# Designing a minibinder for a uS5 acetyltransferase

The target is a bacterial [ribosomal protein uS5]-alanine N-acetyltransferase.

Target sequence: MDTMPTINISRGVITVLTPDQASLVYQYYLANRDHLAPWEPKRDVAFHSLSGWQERLTNSFELFQQGIMLPLVVLNQQKSEMIACCNFSNIVRGVFQACHLGYSVDIRYQGMGLMHEALSCSISYLFEQLDLHRIMANYLPNNLRSEALLKKLGFQKEGYAKSYLKINGQWQDHILTALVNPKH

Starting binder: SRATREEALELAAAAFAERGISPNVLMAIFRFGRGGEIREIRVIFADGRRYLIEIDDPDARKPEEIRIREL

Modelled complex:
Amino acid sequence: MDTMPTINISRGVITVLTPDQASLVYQYYLANRDHLAPWEPKRDVAFHSLSGWQERLTNSFELFQQGIMLPLVVLNQQKSEMIACCNFSNIVRGVFQACHLGYSVDIRYQGMGLMHEALSCSISYLFEQLDLHRIMANYLPNNLRSEALLKKLGFQKEGYAKSYLKINGQWQDHILTALVNPKH
Amino acid sequence: SRATREEALELAAAAFAERGISPNVLMAIFRFGRGGEIREIRVIFADGRRYLIEIDDPDARKPEEIRIREL
Repeated sequence: MDTMPTINISRGVITVLTPDQASLVYQYYLANRDHLAPWEPKRDVAFHSLSGWQERLTNSFELFQQGIMLPLVVLNQQKSEMIACCNFSNIVRGVFQACHLGYSVDIRYQGMGLMHEALSCSISYLFEQLDLHRIMANYLPNNLRSEALLKKLGFQKEGYAKSYLKINGQWQDHILTALVNPKH
Repeated sequence: SRATREEALELAAAAFAERGISPNVLMAIFRFGRGGEIREIRVIFADGRRYLIEIDDPDARKPEEIRIREL
């Protein structure tokens, strides 16, 4: 991808981080380790190191440049902290024209509408500016926050995947949902 | 050295001001050239107005050195 967005929202800005901004991501995952752990893959020691995030951010930025990933984050208004992420991955063009969505939010910003606003704006960018047709989002059956949020965003259930991902050390089922571009 | 996104937005703000355009930016979309230099900025204002900023010379640092057109 040769383009990069900056989108102003009520509590901050949606953007793509460059590899020199690794400290923002490192601090986000360190500060949010406990509340995110049940919903994410088990993390090794390198995941919670600055040098580990320098490598990870370099790799994700290369995937972004290839057009395979759009790793959006939300920075606070001062751009001093990362407060959410909206990761769009496995972007495939052509007859598929779709991607997968993963997201998380800083514990201090839960229940404040931040994630809904950030995803609404990010999804609009993918549909209107990148011309994607479909976005898939999958969630653990007991993740009631994600269920409510995806429903509010207009995602529709499409299936149930047994033993879909290894989350918090265990292979877990996921509910499969998708959102289709309304202008297509 | 290549201009940062923030430096490019500051240049764009100066160029809008010089042309009597009062910006309320909702979104900026940067397009990069092969060398990683910023070539274009598509700016969308909160009121729906849209502008294309074209930076033909990557060393441009003055508002008169960039082009602005309404989309």

All structures and binding effects described here are computed, not measured.

## The binder's first strand and first helix

Round 1. What happens when the binder's first strand and the adjoining loop take V25A, A28S, F30A and R31Y?

Prediction: The modelled interface deteriorates sharply, and no reliable pose emerges. In the starting design, our first template, binder V25, A28 and F30 hydrogen-bond through their backbones to target N8, T6 and M4, while R31 rests against target T3. Backbone bonds can survive mutation, so the new side chains may undermine the strand's shape or support.

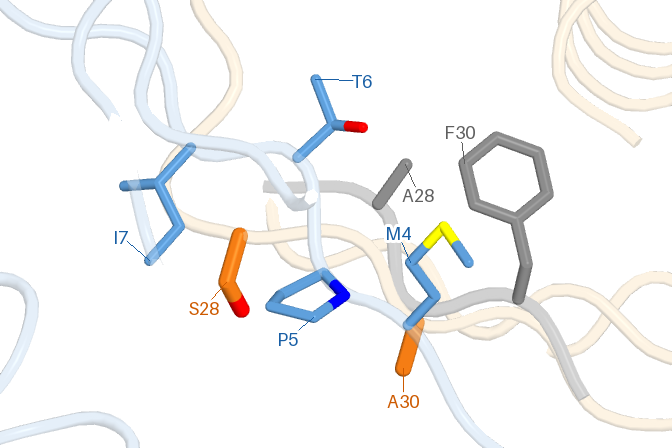
A28S and F30A overlaid on the earlier pose near target M4 to I7, with old side chains gray, new ones orange and target residues blue. Only one of the repeated predictions is pictured each time, with dashes for its possible hydrogen bonds; the description keeps to bonds found in a majority of the models.

Round 2. How do R5E and E6F in the first helix fare with I29L and F32W in the strand?

Prediction: This is a far poorer predicted binder, with no dependable placement. Binder R5 lies against target M4 and hydrogen-bonds to T15 and the V16 backbone, a donor role glutamate cannot fill. Binder I29 and F32 also contact the target, so the blame cannot be narrowed.

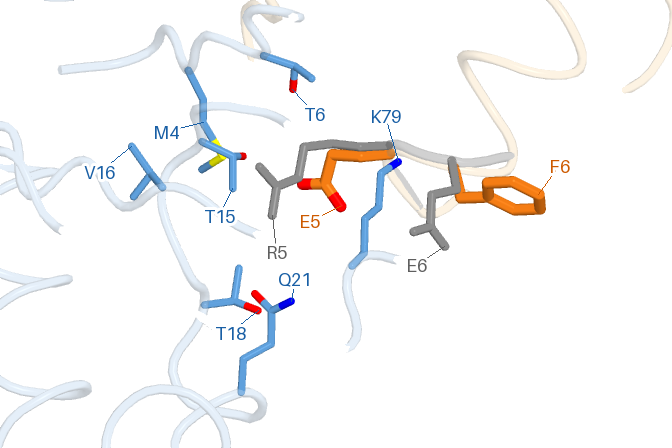
R5E and E6F overlaid on the earlier pose near target M4, T15, V16 and K79.

Round 3. What about E6D in the helix, with R42K and F45L in the second strand?

Prediction: The predicted effect is positive. Binder E6 only grazes target K79, whereas the shorter D6 forms a salt bridge with it. Binder K42 preserves the hydrogen bond to target Q129, and position 45 makes no lasting contact either way. The salt bridge is a plausible but unisolated cause. All three mutations enter the template.

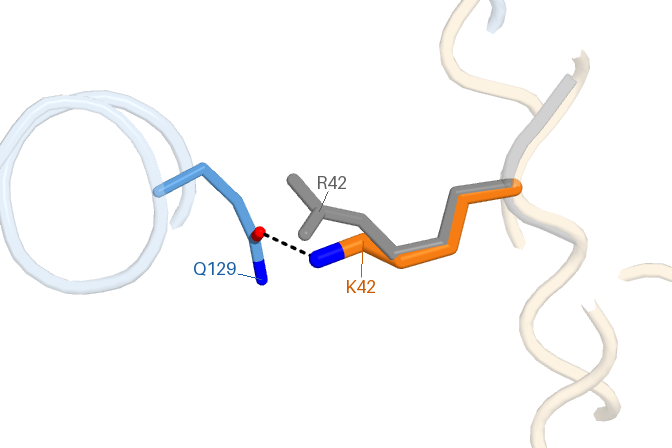
R42K beside target Q129.

Round 4. What follows from V25P, L26F, M27L and R31M?

Prediction: A much weaker binder is expected, and its position is uncertain. The template's V25 and L26 hydrogen-bond through their backbones to target N8, M27 meets target I7 and Y125, and R31 meets T3. Proline lacks an amide hydrogen and restricts the backbone, which might disturb the strand's entrance.

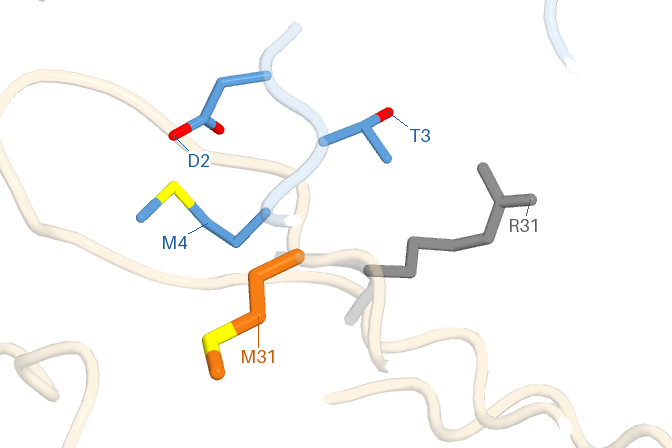
R31M near target D2, T3 and M4.

Round 5. How does the strand respond to L26N, I29L, F30L and F32R?

Prediction: The modelled interface worsens greatly, leaving no trustworthy pose. Binder L26, F30 and F32 pair with the target backbone at N8, M4 and D2, and I29 nestles against target T3, Y125 and Q129. Isoleucine and phenylalanine suit strands, so replacing them may weaken the pairing.

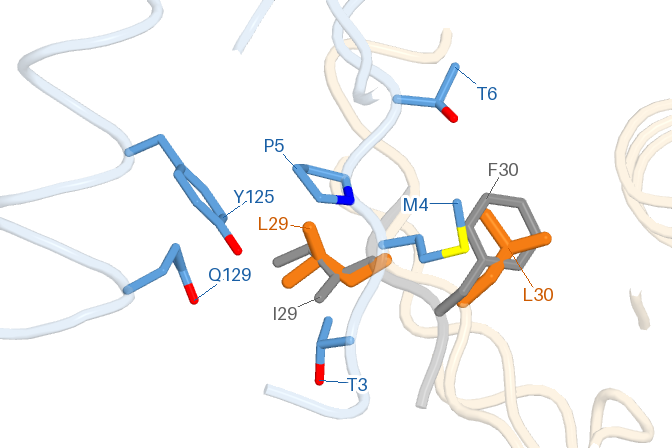
I29L and F30L near target T3 to T6, Y125 and Q129.

## Along the paired strands

Round 6. What does L26H do alone?

Prediction: It is expected to enhance affinity, and it joins the template. Histidine keeps the leucine's backbone bond to target N8 and adds no steady contact, so the contacts do not explain the gain.

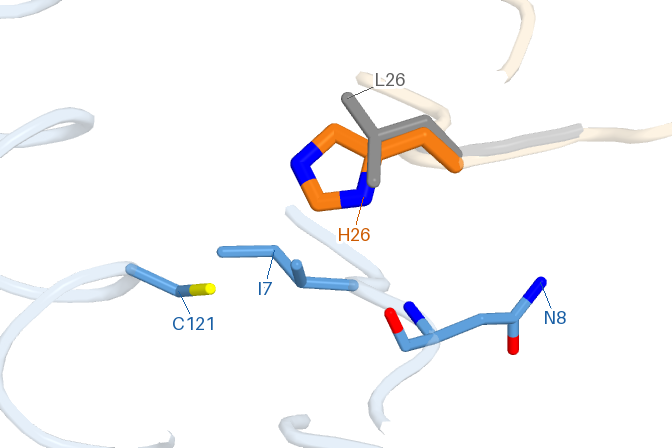
L26H near target I7, N8 and C121.

Round 7. And F30Y, which adds one hydroxyl to the strand?

Prediction: The result is a poorer predicted binder. Y30 retains the backbone bond to target M4 and gains packing against target T6, but binder R5 loses its hydrogen bond to the target's V16 backbone. A local gain may carry a cost elsewhere.

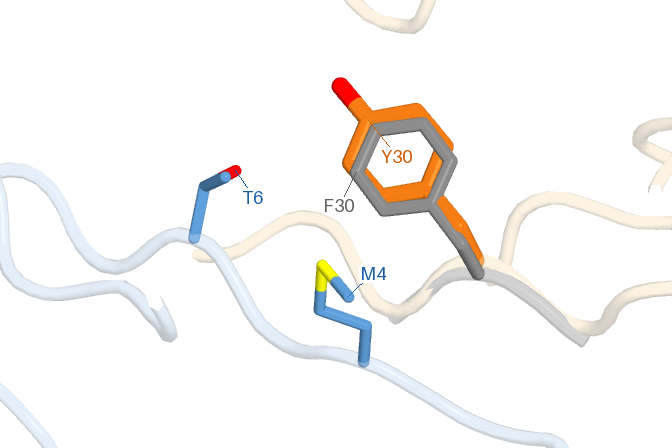
F30Y beside target M4 and T6.

Round 8. What comes of combining D6E, M27F, A28L and F32S?

Prediction: Affinity is expected to fall steeply, and the binder finds no convincing position. D6E restores the glutamate that hardly reached target K79, while F32S removes the ring lying against target M4. Extra bulk at binder positions 27 and 28 could also crowd target I7 and T6.

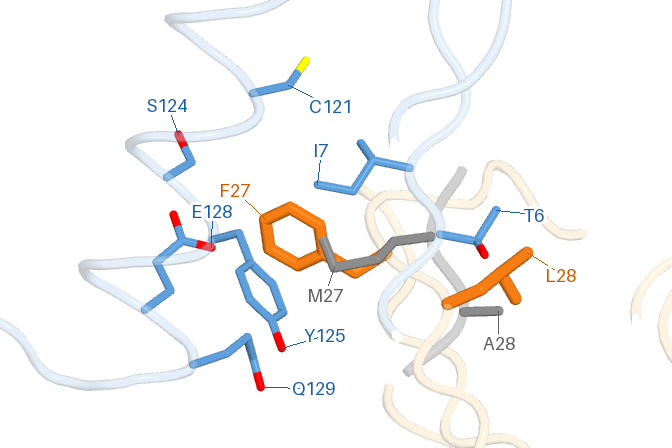
M27F and A28L near target T6, I7, Y125 and Q129.

Round 9. How does the binder take A28Q, F30M and F32Y?

Prediction: The predicted effect is strongly negative, with no settled pose. These alternating binder positions share a face of the strand and bond to the target backbone at T6, M4 and D2. Reshaping that face may upset the pairing.

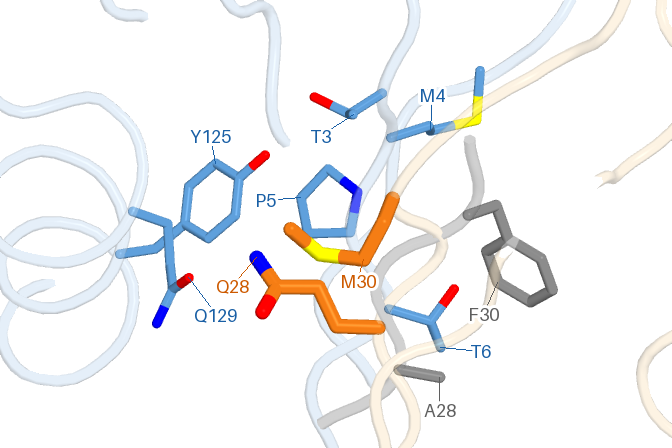
A28Q and F30M overlaid on the earlier pose near target T3 to T6, Y125 and Q129.

Round 10. What is the effect of A28F, I29S and F32M?

Prediction: This variant is expected to be a far weaker binder and cannot be placed reliably. Serine offers little of the nonpolar surface that binder I29 presents to target T3, Y125 and Q129. The large ring at 28 or the lost ring at 32 could matter too.

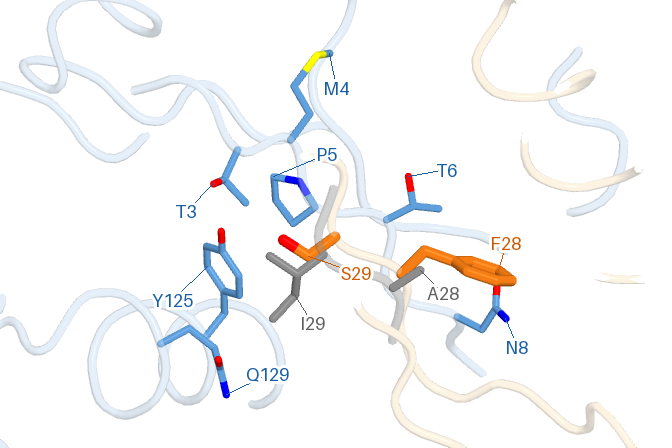
I29S and A28F near target T3, T6, Y125 and Q129.

## The binder's helix and loops

Round 11. What happens with T4S in a loop, R5A and D6Q in the helix, and H26K in the strand?

Prediction: The modelled interface deteriorates badly. Binder A5 loses arginine's contacts with target M4, T15 and V16, and neutral Q6 merely brushes target K79. Binder position 4 still has no steady contact. K26 adds a hydrogen bond to the target's N8 backbone and binder F30 now leans on target M4, but these gains apparently cannot offset the helix's losses.

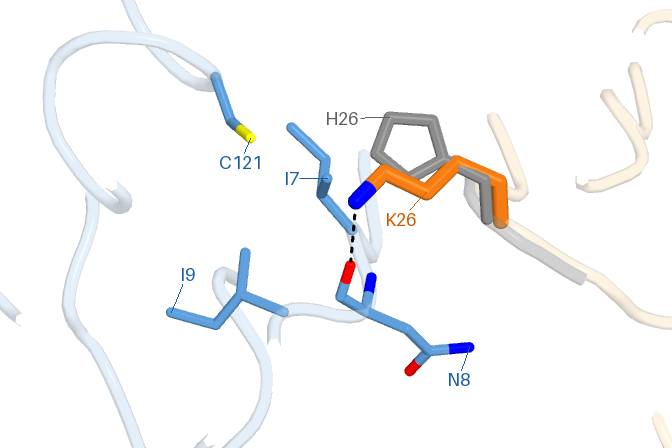
H26K near target I7, N8, I9 and C121.

Round 12. What about P23A and A46R in loops, with E54T and I68V in the third and fourth strands?

Prediction: A stronger binder is expected, and all four mutations pass into the template. Binder A46 has no steady target contact, but the long arginine reaches the target's N8 backbone with a hydrogen bond. The other three positions have none before or after, so R46 is the likeliest contributor, though it is not tested alone.

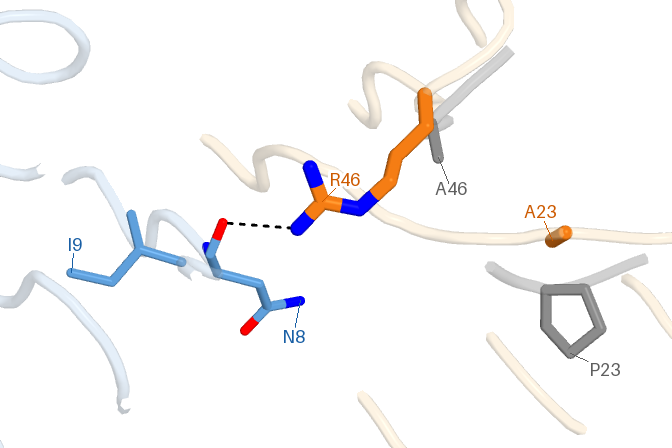
A46R and P23A near target N8 and I9.

Round 13. How do R5A, the loop mutation N24E and F30Y fare together?

Prediction: They are expected to reduce affinity greatly. Binder A5 again gives up target M4, T15 and V16, Y30 again touches target T6, and position 24 stays unengaged. The drop exceeds that of F30Y alone on an earlier template, suggesting that R5 matters.

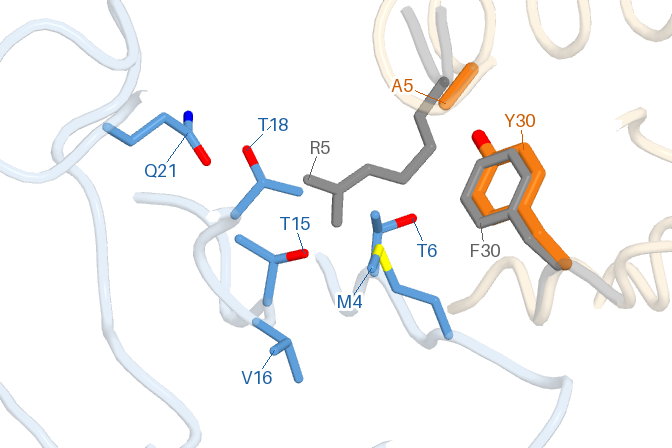
F30Y and R5A near target M4, T6, T15 and V16.

## The strand's side chains

Round 14. What does M27L do by itself?

Prediction: The predicted effect is roughly neutral, and the template keeps methionine. Leucine maintains the packing against target I7 and Y125 and also reaches Q129. Either nonpolar side chain seems to fit, so M27L alone probably does not explain round 4.

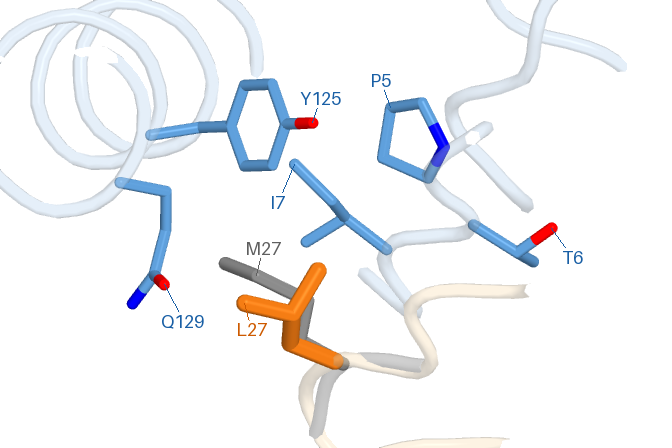
M27L near target I7, Y125 and Q129.

Round 15. What results from F30Y, R31L and F32V?

Prediction: This is a much poorer predicted binder. Y30 and V32 keep their backbone bonds to target M4 and D2, and both lie against M4. Binder L31 touches target M1 instead of arginine's partner, T3. With so much preserved, the contacts do not readily explain the size of the loss.

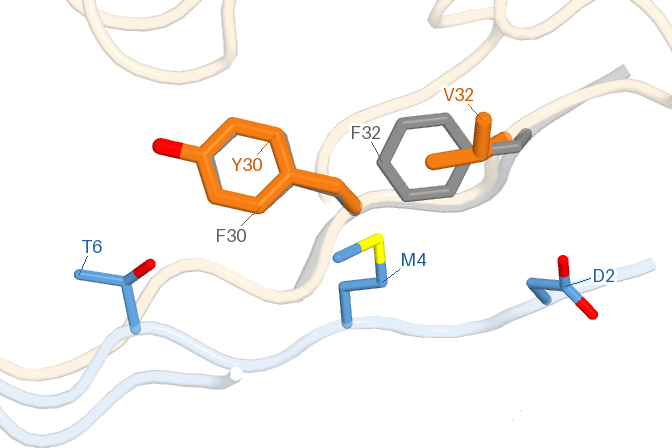
F30Y and F32V near target D2, M4 and T6.

## What this target wants

The best design is the round 12 template, a far better predicted binder than the start, with a confidently modelled interface. It carries E6D, P23A, L26H, R42K, F45L, A46R, E54T and I68V.

Final binder: SRATRDEALELAAAAFAERGISANVHMAIFRFGRGGEIREIKVILRDGRRYLITIDDPDARKPEEIRVREL

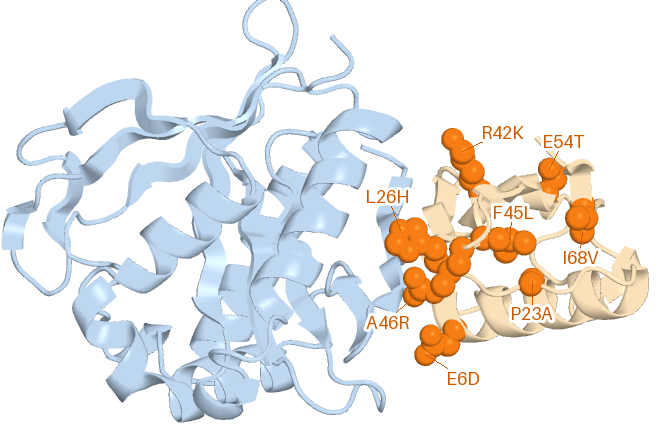
The final complex, with the target pale blue, the binder pale orange and side chains that differ from the start as orange spheres.

The predictions favor a binder strand whose positions 26, 28, 30 and 32 pair with the target backbone at N8, T6, M4 and D2. The preferred side chains there are histidine, small alanine and two phenylalanines. Between them, methionine or leucine at 27 and isoleucine at 29 cover target I7, T3 and Y125, and R31 rests on T3.

Around this strand, the models favor polar anchors on the binder: R5 for target T15 and V16, acidic D6 for K79, K42 for Q129 and R46 for the N8 backbone.

They disfavor tyrosine at binder position 30 and every variant that replaces R5 or rewrites several residues of the first strand at once. Because those larger changes come in groups, most individual preferences remain tentative.